Scientist: The target is the RNA polymerase sigma factor SigB from Bacillota, as this sequence: MSSASNKQLELWRQYTDTKNPAIKEQLIIEYSNIVKYIAGRLSIYFGSNVEYDDLIGYGIFGLIDAIEKFDINKGVKFETYASLRIRGSIIDSIRELDWVPSP

The starting design is a 66-residue minibinder: PSPAEREMAELYRILVKVFLHFKKQDEDEDDDESEEELLRKIQARAARHVRFYMRLLARALARAAQ

Modelled complex:
């Protein structure tokens, strides 16, 4: 039972070989549901001035970073790696916006 | 356009594609927003949230420098 589809494996092969921006875009869309899931959970958790669509944006920045830095040869599933980076990106953004006082 | 402006436009375009993808999944297509209208909403949101804009700009600058 594979956690990665044949489509996902082919996209990663193409991206690793070429770093083609169009392939990167397809990877972003392919994994965007991870962002949707994490943003949904964090939206409920923080609840205050945080809008769901903003969390999506913050999370997509984390996903992009994860795609650019991921090493397909490491034996760690991309979804696991990406989840850490997405959650971190959202939390950092919330801390800067809502929790850290401005001078 | 400068390299940083091109990277900003690319990041906005990616966000538009993600939000359009989510609309298709949700079967909630009563409000058929155009890509242009969605882009304007994202840009207005960035302008309203200074730190979000600064992170977007910093990412665009880093990408342009590569």
């Amino acid at each position: 039972m594979s956690s990665a589809s044949n489509k996902q494996l082919e996209l990663w092969r193409q991206y690793t070989d070429t770093k083609n921006p169009a392939i990167k875009e397809q990877l972003i869309i392919e994994y965007s549901n991870i962002v949707k899931y994490i943003a949904g959970r964090l939206s409920i958790y923080f609840g205050s001035n945080v809008e769901y669509d903003d969390l999506i944006g913050y999370g997509i920045f984390g996903l992009i970073d994860a795609i650019e830095k991921f090493d397909i040869n490491k034996g760690v599933k991309f979804e696991t790696y990406a989840s850490l980076r997405i959650r971190g990106s959202i939390i950092d953004s919330i801390r800067e916006l809502d929790w850290v006082p401005s001078p | 356009p400068s390299p940083a402006e091109r990277e900003m436009a690319e990041l906005y375009r990616i966000l538009v594609k993600v939000f359009l993808h989510f609309k298709k999944q949700d079967e909630d297509e009563d409000d058929d927003e155009s890509e242009e209208e969605l882009l304007r909403k994202i840009q207005a949101r960035a302008a309203r949230h200074v730190r979000f804009y600064m992170r977007l700009l910093a990412r665009a600058l880093a990408r342009a420098a590569q």

How does it sit?

Colleague: Two helices meet SigB. In the first, Ile14, Leu15, Val18, Phe19 and Phe22 cover a hydrophobic patch formed by the target's Ile28, Ile56, Ile60 and Phe61. In the second, Arg45 pairs with SigB's acidic Glu51, Asp53 and Asp54, while Phe52 rests against its Tyr58. Every structure and binding outcome here is computed, not measured.

Scientist: Good or bad for binding: asparagine in place of the binder's Lys17?

Colleague: Neither, by prediction. This first-helix position trades packing and a salt bridge with SigB's Glu25 for a hydrogen bond to it, and binder Arg59 gains one to the target's Glu96 backbone. These may offset the loss. Lysine stays.

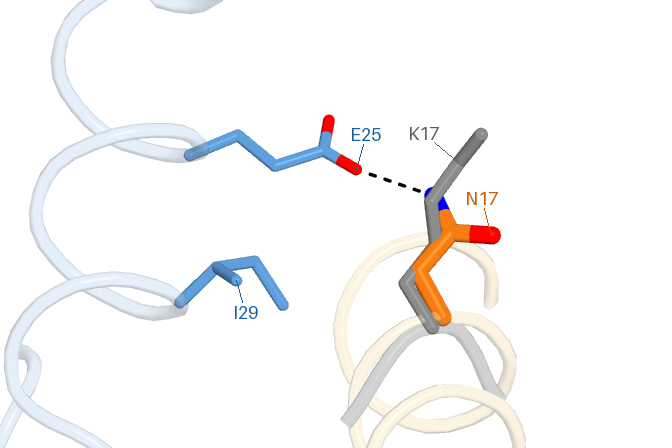
Lys17 (old side chain, gray) and asparagine (new, orange) appear with target residues Glu25 and Ile29 (blue). In every panel, a dashed line is a polar contact in that particular model; only those that persist from model to model count as bonds in the text.

Scientist: Which direction does binding move with glutamate in place of Phe22?

Colleague: Sharply downward in the prediction. The ring lies against SigB's Ser32, Lys36 and Ile56, whereas the mutant cannot be placed reliably. A charged group is probably poor cover for that isoleucine.

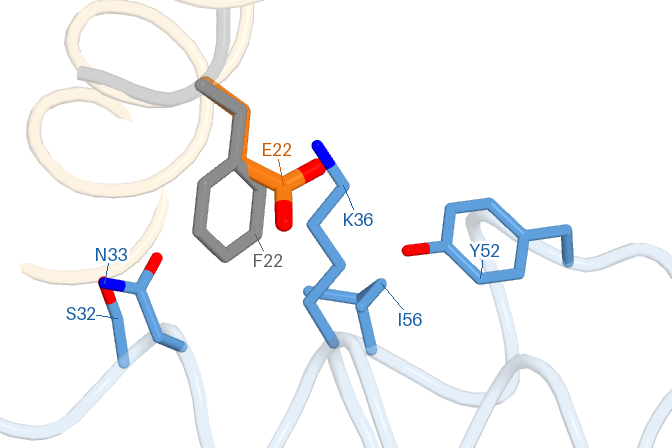
Glutamate replaces Phe22 near target Ser32, Lys36 and Ile56.

Scientist: Stronger or weaker with threonine in place of Arg55?

Colleague: Neither; predicted binding is about equal. This second-helix arginine only grazes SigB's Glu96, and threonine makes no lasting contact, so little seems at stake. The starting design remains the current lead.

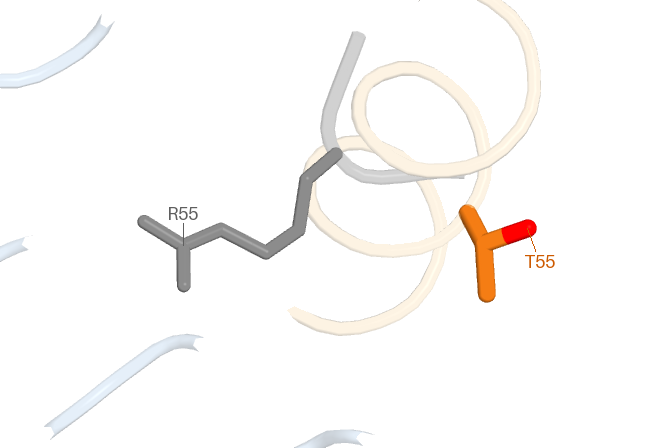
Threonine replaces Arg55, with the old binder overlaid on the new pose.

Scientist: Does combining alanine in place of Val18, tyrosine in place of Phe52 and glutamate in place of Arg59 compromise recognition?

Colleague: No, modelled recognition is essentially unaffected. Alanine still touches SigB's Ile60, and tyrosine reaches beyond its Tyr58 to Ser93 and Glu96. The new glutamate, however, puts a negative charge near that same Glu96. Gains and costs may cancel, and none is kept.

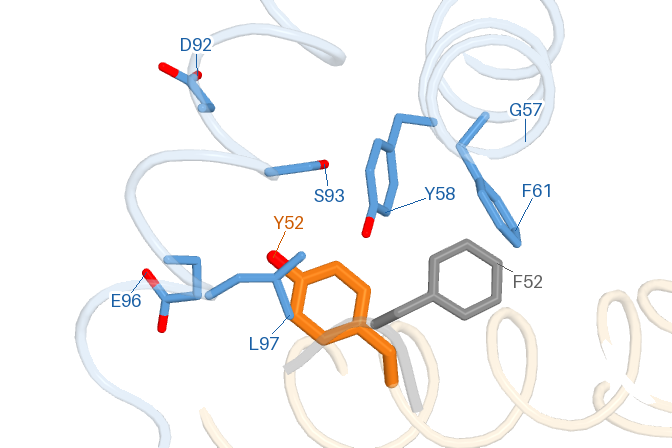
Tyrosine replaces Phe52 near target Tyr58, Ser93 and Glu96.

Scientist: Is histidine in place of Tyr53 good or bad for binding?

Colleague: Good, the prediction says. Tyrosine has no stable partner, while histidine packs from the second helix against SigB's Phe61. The smaller ring may fit there more easily. Although binder Arg13 loses its salt bridge to target Glu25, this becomes the current lead.

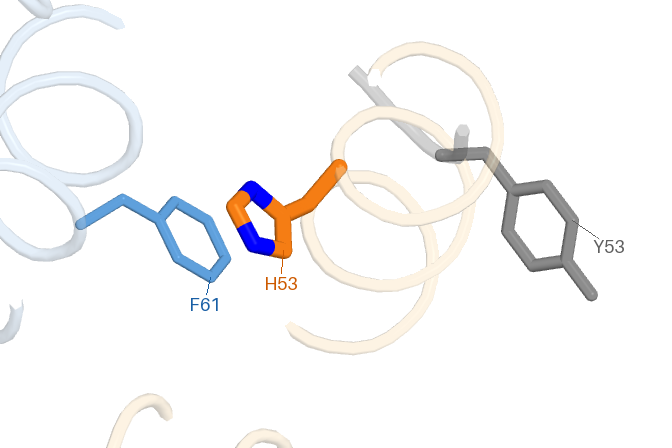
Histidine replaces Tyr53 near target Phe61, with the old binder overlaid on the new pose.

Scientist: Where does binding go with serine in place of Ile14?

Colleague: Nowhere; the prediction stays flat. Packing against SigB's Ile28 dwindles to a brush and binder Leu15 leaves target Phe61, but binder Glu10 picks up target Pro21, perhaps compensating. Isoleucine stays.

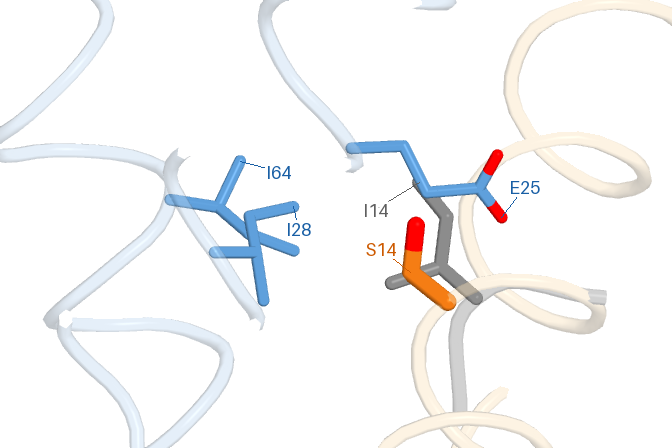
Serine replaces Ile14 near target Glu25, Ile28 and Ile64.

Scientist: Stronger or weaker with leucine in place of Val18, valine in place of His49 and leucine in place of His53?

Colleague: Weaker, as computed. Both leucines broaden their packing, but valine lacks His49's hydrogen bond to SigB's Asp54 and its contact with Phe61. Binder Leu11 and Leu15 also leave that ring. The lost polar contact may matter, though no replacement is isolated.

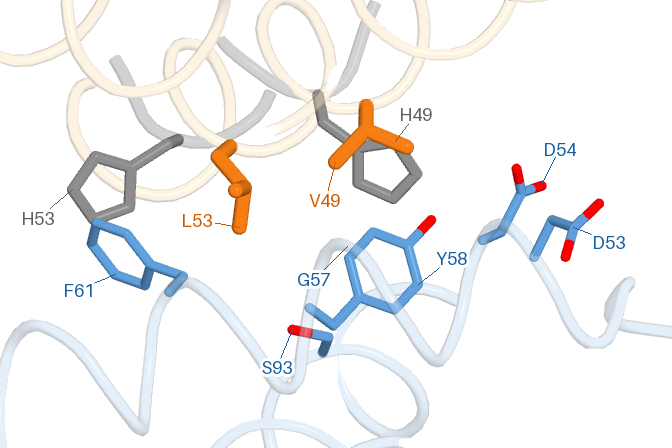
Valine replaces His49 and leucine replaces His53 near target Asp54, Tyr58 and Phe61.

Scientist: Does recognition suffer with valine in place of Phe19, leucine in place of Lys23 and lysine in place of Arg45?

Colleague: Yes, it is predicted to suffer badly. Valine scarcely reaches SigB's Ile56, where the ring packs, and leucine forfeits Lys23's salt bridge to target Asp53. Of Arg45's acidic partners, lysine keeps only Asp53. The binder also shifts, so the blame cannot be divided.

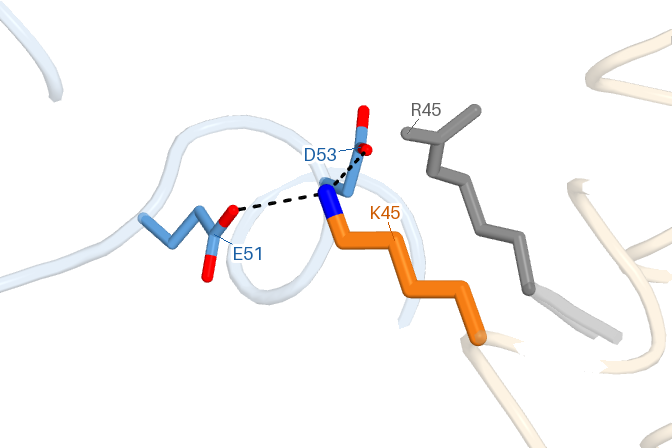
Lysine replaces Arg45 near target Glu51 and Asp53, with the old binder overlaid on the new pose.

Scientist: Good or bad: serine in place of Phe52?

Colleague: Bad for predicted binding. In the current lead, the ring spans SigB's Tyr58, Ser93, Glu96 and Leu97. Serine holds none of them, and binder Arg45 and His49 lose polar contacts too. Since tyrosine is tolerated in the earlier combination, a large ring seems useful.

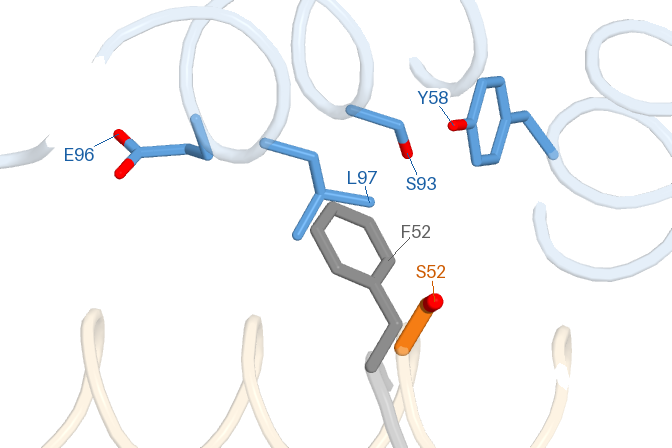
Serine replaces Phe52 near target Tyr58, Ser93, Glu96 and Leu97.

Scientist: Which way does binding move with valine in place of Leu15, isoleucine in place of Val18 and serine in place of Arg45?

Colleague: Downward, as modelled. Both hydrophobic replacements keep their partners, and isoleucine adds SigB's Ile28. Serine gives up the salt bridges to target Glu51, Asp53 and Asp54, a plausible cause that this combination cannot prove.

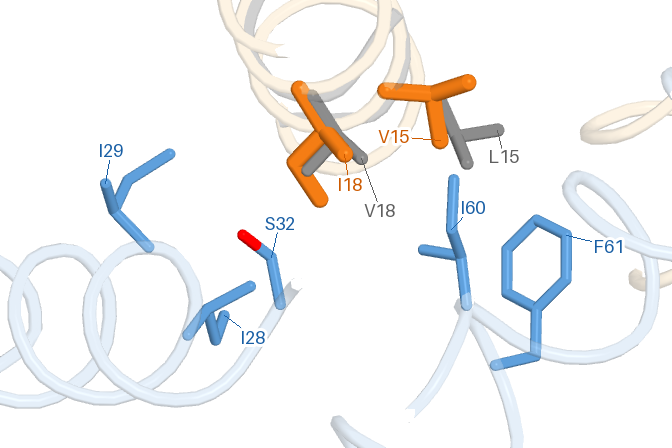
Valine replaces Leu15 and isoleucine replaces Val18 near target Ile28, Ile60 and Phe61.

Scientist: Pick the word for methionine in place of Phe19: stronger or weaker?

Colleague: Stronger, by prediction, making this the current lead. The contacts don't explain why: phenylalanine packs against SigB's Ile56 and Gly57, while methionine only skims those, Asp53 and Ile60.

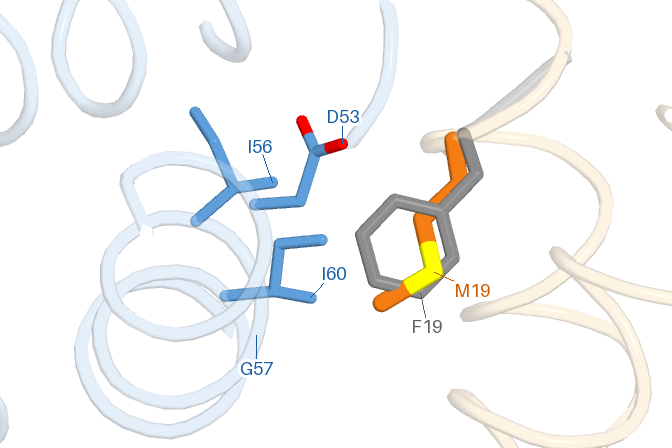
Methionine replaces Phe19 near target Asp53, Ile56, Gly57 and Ile60.

Scientist: Does valine in place of Arg48 compromise recognition?

Colleague: Yes, severely in the model. Arginine lightly touches SigB's Asp54 and valine has no lasting partner, too small a difference to explain the drop. Removing positive charge near an acidic patch may contribute, as may valine's poor suitability for helices.

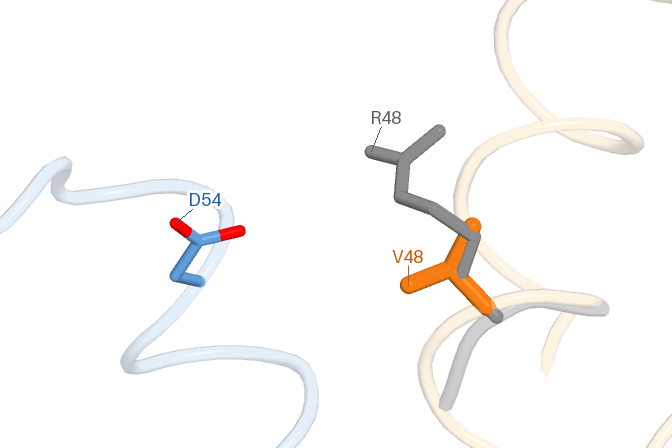
Valine replaces Arg48 near target Asp54.

Scientist: Good or bad: lysine in place of Leu11, arginine in place of His49 and alanine in place of His53?

Colleague: Very bad for computed binding. Lysine retains leucine's contact with SigB's Phe61, but alanine loses that ring. Arginine merely brushes target Asp54, lacking histidine's hydrogen bond there and its packing over Gly57 and Tyr58. Losing either histidine could matter, as could the added charge.

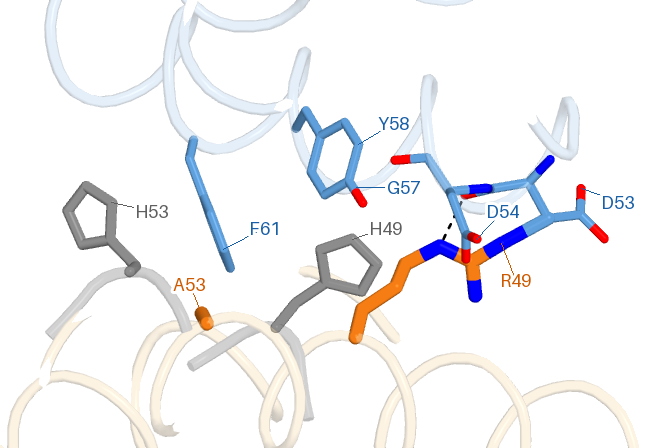
Arginine replaces His49 and alanine replaces His53 near target Asp54, Gly57, Tyr58 and Phe61.

Scientist: Which direction with methionine in place of Arg59?

Colleague: Steeply downward, the prediction says. Arg59 now forms a salt bridge with SigB's Glu96; methionine instead lies against its Phe61 and Ile64. The binder shifts, and its Lys23 and Gln25 lose polar contacts. New hydrophobic packing may pull it out of position. The tolerated glutamate comes in a combination on the starting design, which lacks that bridge.

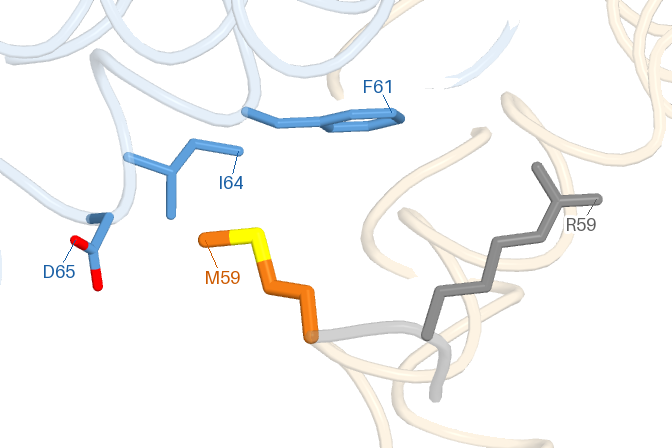
Methionine replaces Arg59 near target Phe61, Ile64 and Asp65, with the old binder overlaid on the new pose.

Scientist: Stronger or weaker with asparagine in place of Val18?

Colleague: Much weaker, as predicted. Valine sits against SigB's Ile60, while the mutant finds no convincing bound arrangement. Alanine, leucine and isoleucine all keep that contact, suggesting that the trouble is burying a polar amide.

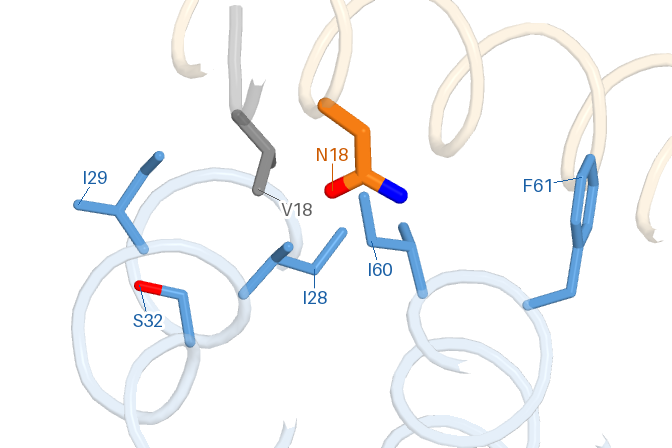
Asparagine replaces Val18 near target Ile28, Ile29 and Ile60, with the mutant overlaid on the earlier pose.

Scientist: Is recognition compromised by leucine in place of Phe22, glycine in place of Asp32 and methionine in place of Leu56?

Colleague: No, predicted recognition improves, and all three are kept. Leucine holds SigB's Ser32 and Ile56 while releasing Lys36. Binder position 32, in a loop, has no stable partner either way, and methionine preserves packing against target Glu96. Binder Val18 gains target Ile29, and Met19 settles against target Ile60. The first helix may seat better, but no single replacement earns the credit.

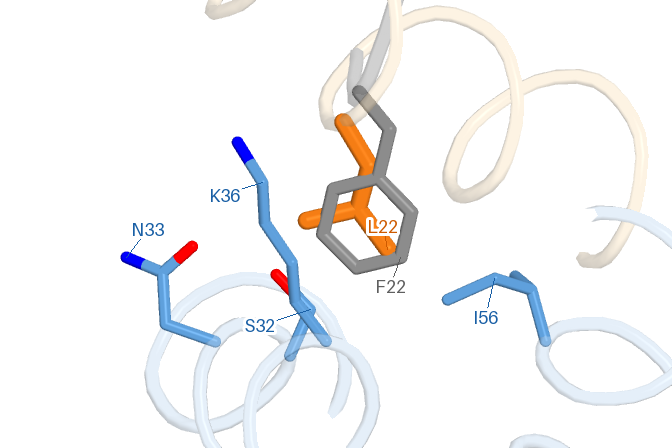
Leucine replaces Phe22 near target Ser32, Lys36 and Ile56.

Scientist: Which design is best overall?

Colleague: The one carrying Met19, Leu22, Gly32, His53 and Met56, predicted to bind far better than the start: PSPAEREMAELYRILVKVMLHLKKQDEDEDDGESEEELLRKIQARAARHVRFHMRMLARALARAAQ

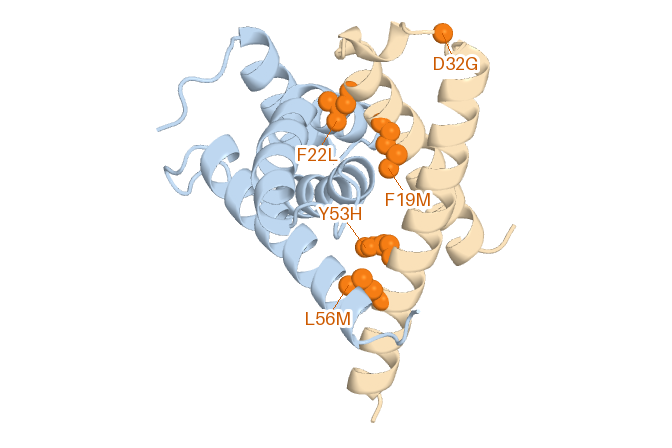
The final complex shows SigB in pale blue and the binder in pale orange, with side chains changed from the start as orange spheres.

Scientist: So what does SigB want from a binder?

Colleague: The predictions favor nonpolar side chains at binder positions 15, 18, 19 and 22, covering SigB's Ile29, Ile56, Ile60 and Phe61; neither 19 nor 22 needs a ring. On the second helix, they favor a large aromatic at 52 against target Tyr58 and Leu97, histidine at 53 against target Phe61, and probably histidine at 49 for its hydrogen bond.

Around that core, they favor positive charge: binder Lys23, Arg45 and Arg48 face SigB's Glu51, Asp53 and Asp54, and Arg59 faces its Glu96. Binder positions 14, 17 and 55 appear more forgiving. The predictions argue against polar or charged groups at 18 and 22, a small side chain at 52, and trading Arg48 or Arg59 for hydrophobic residues, even where new packing appears.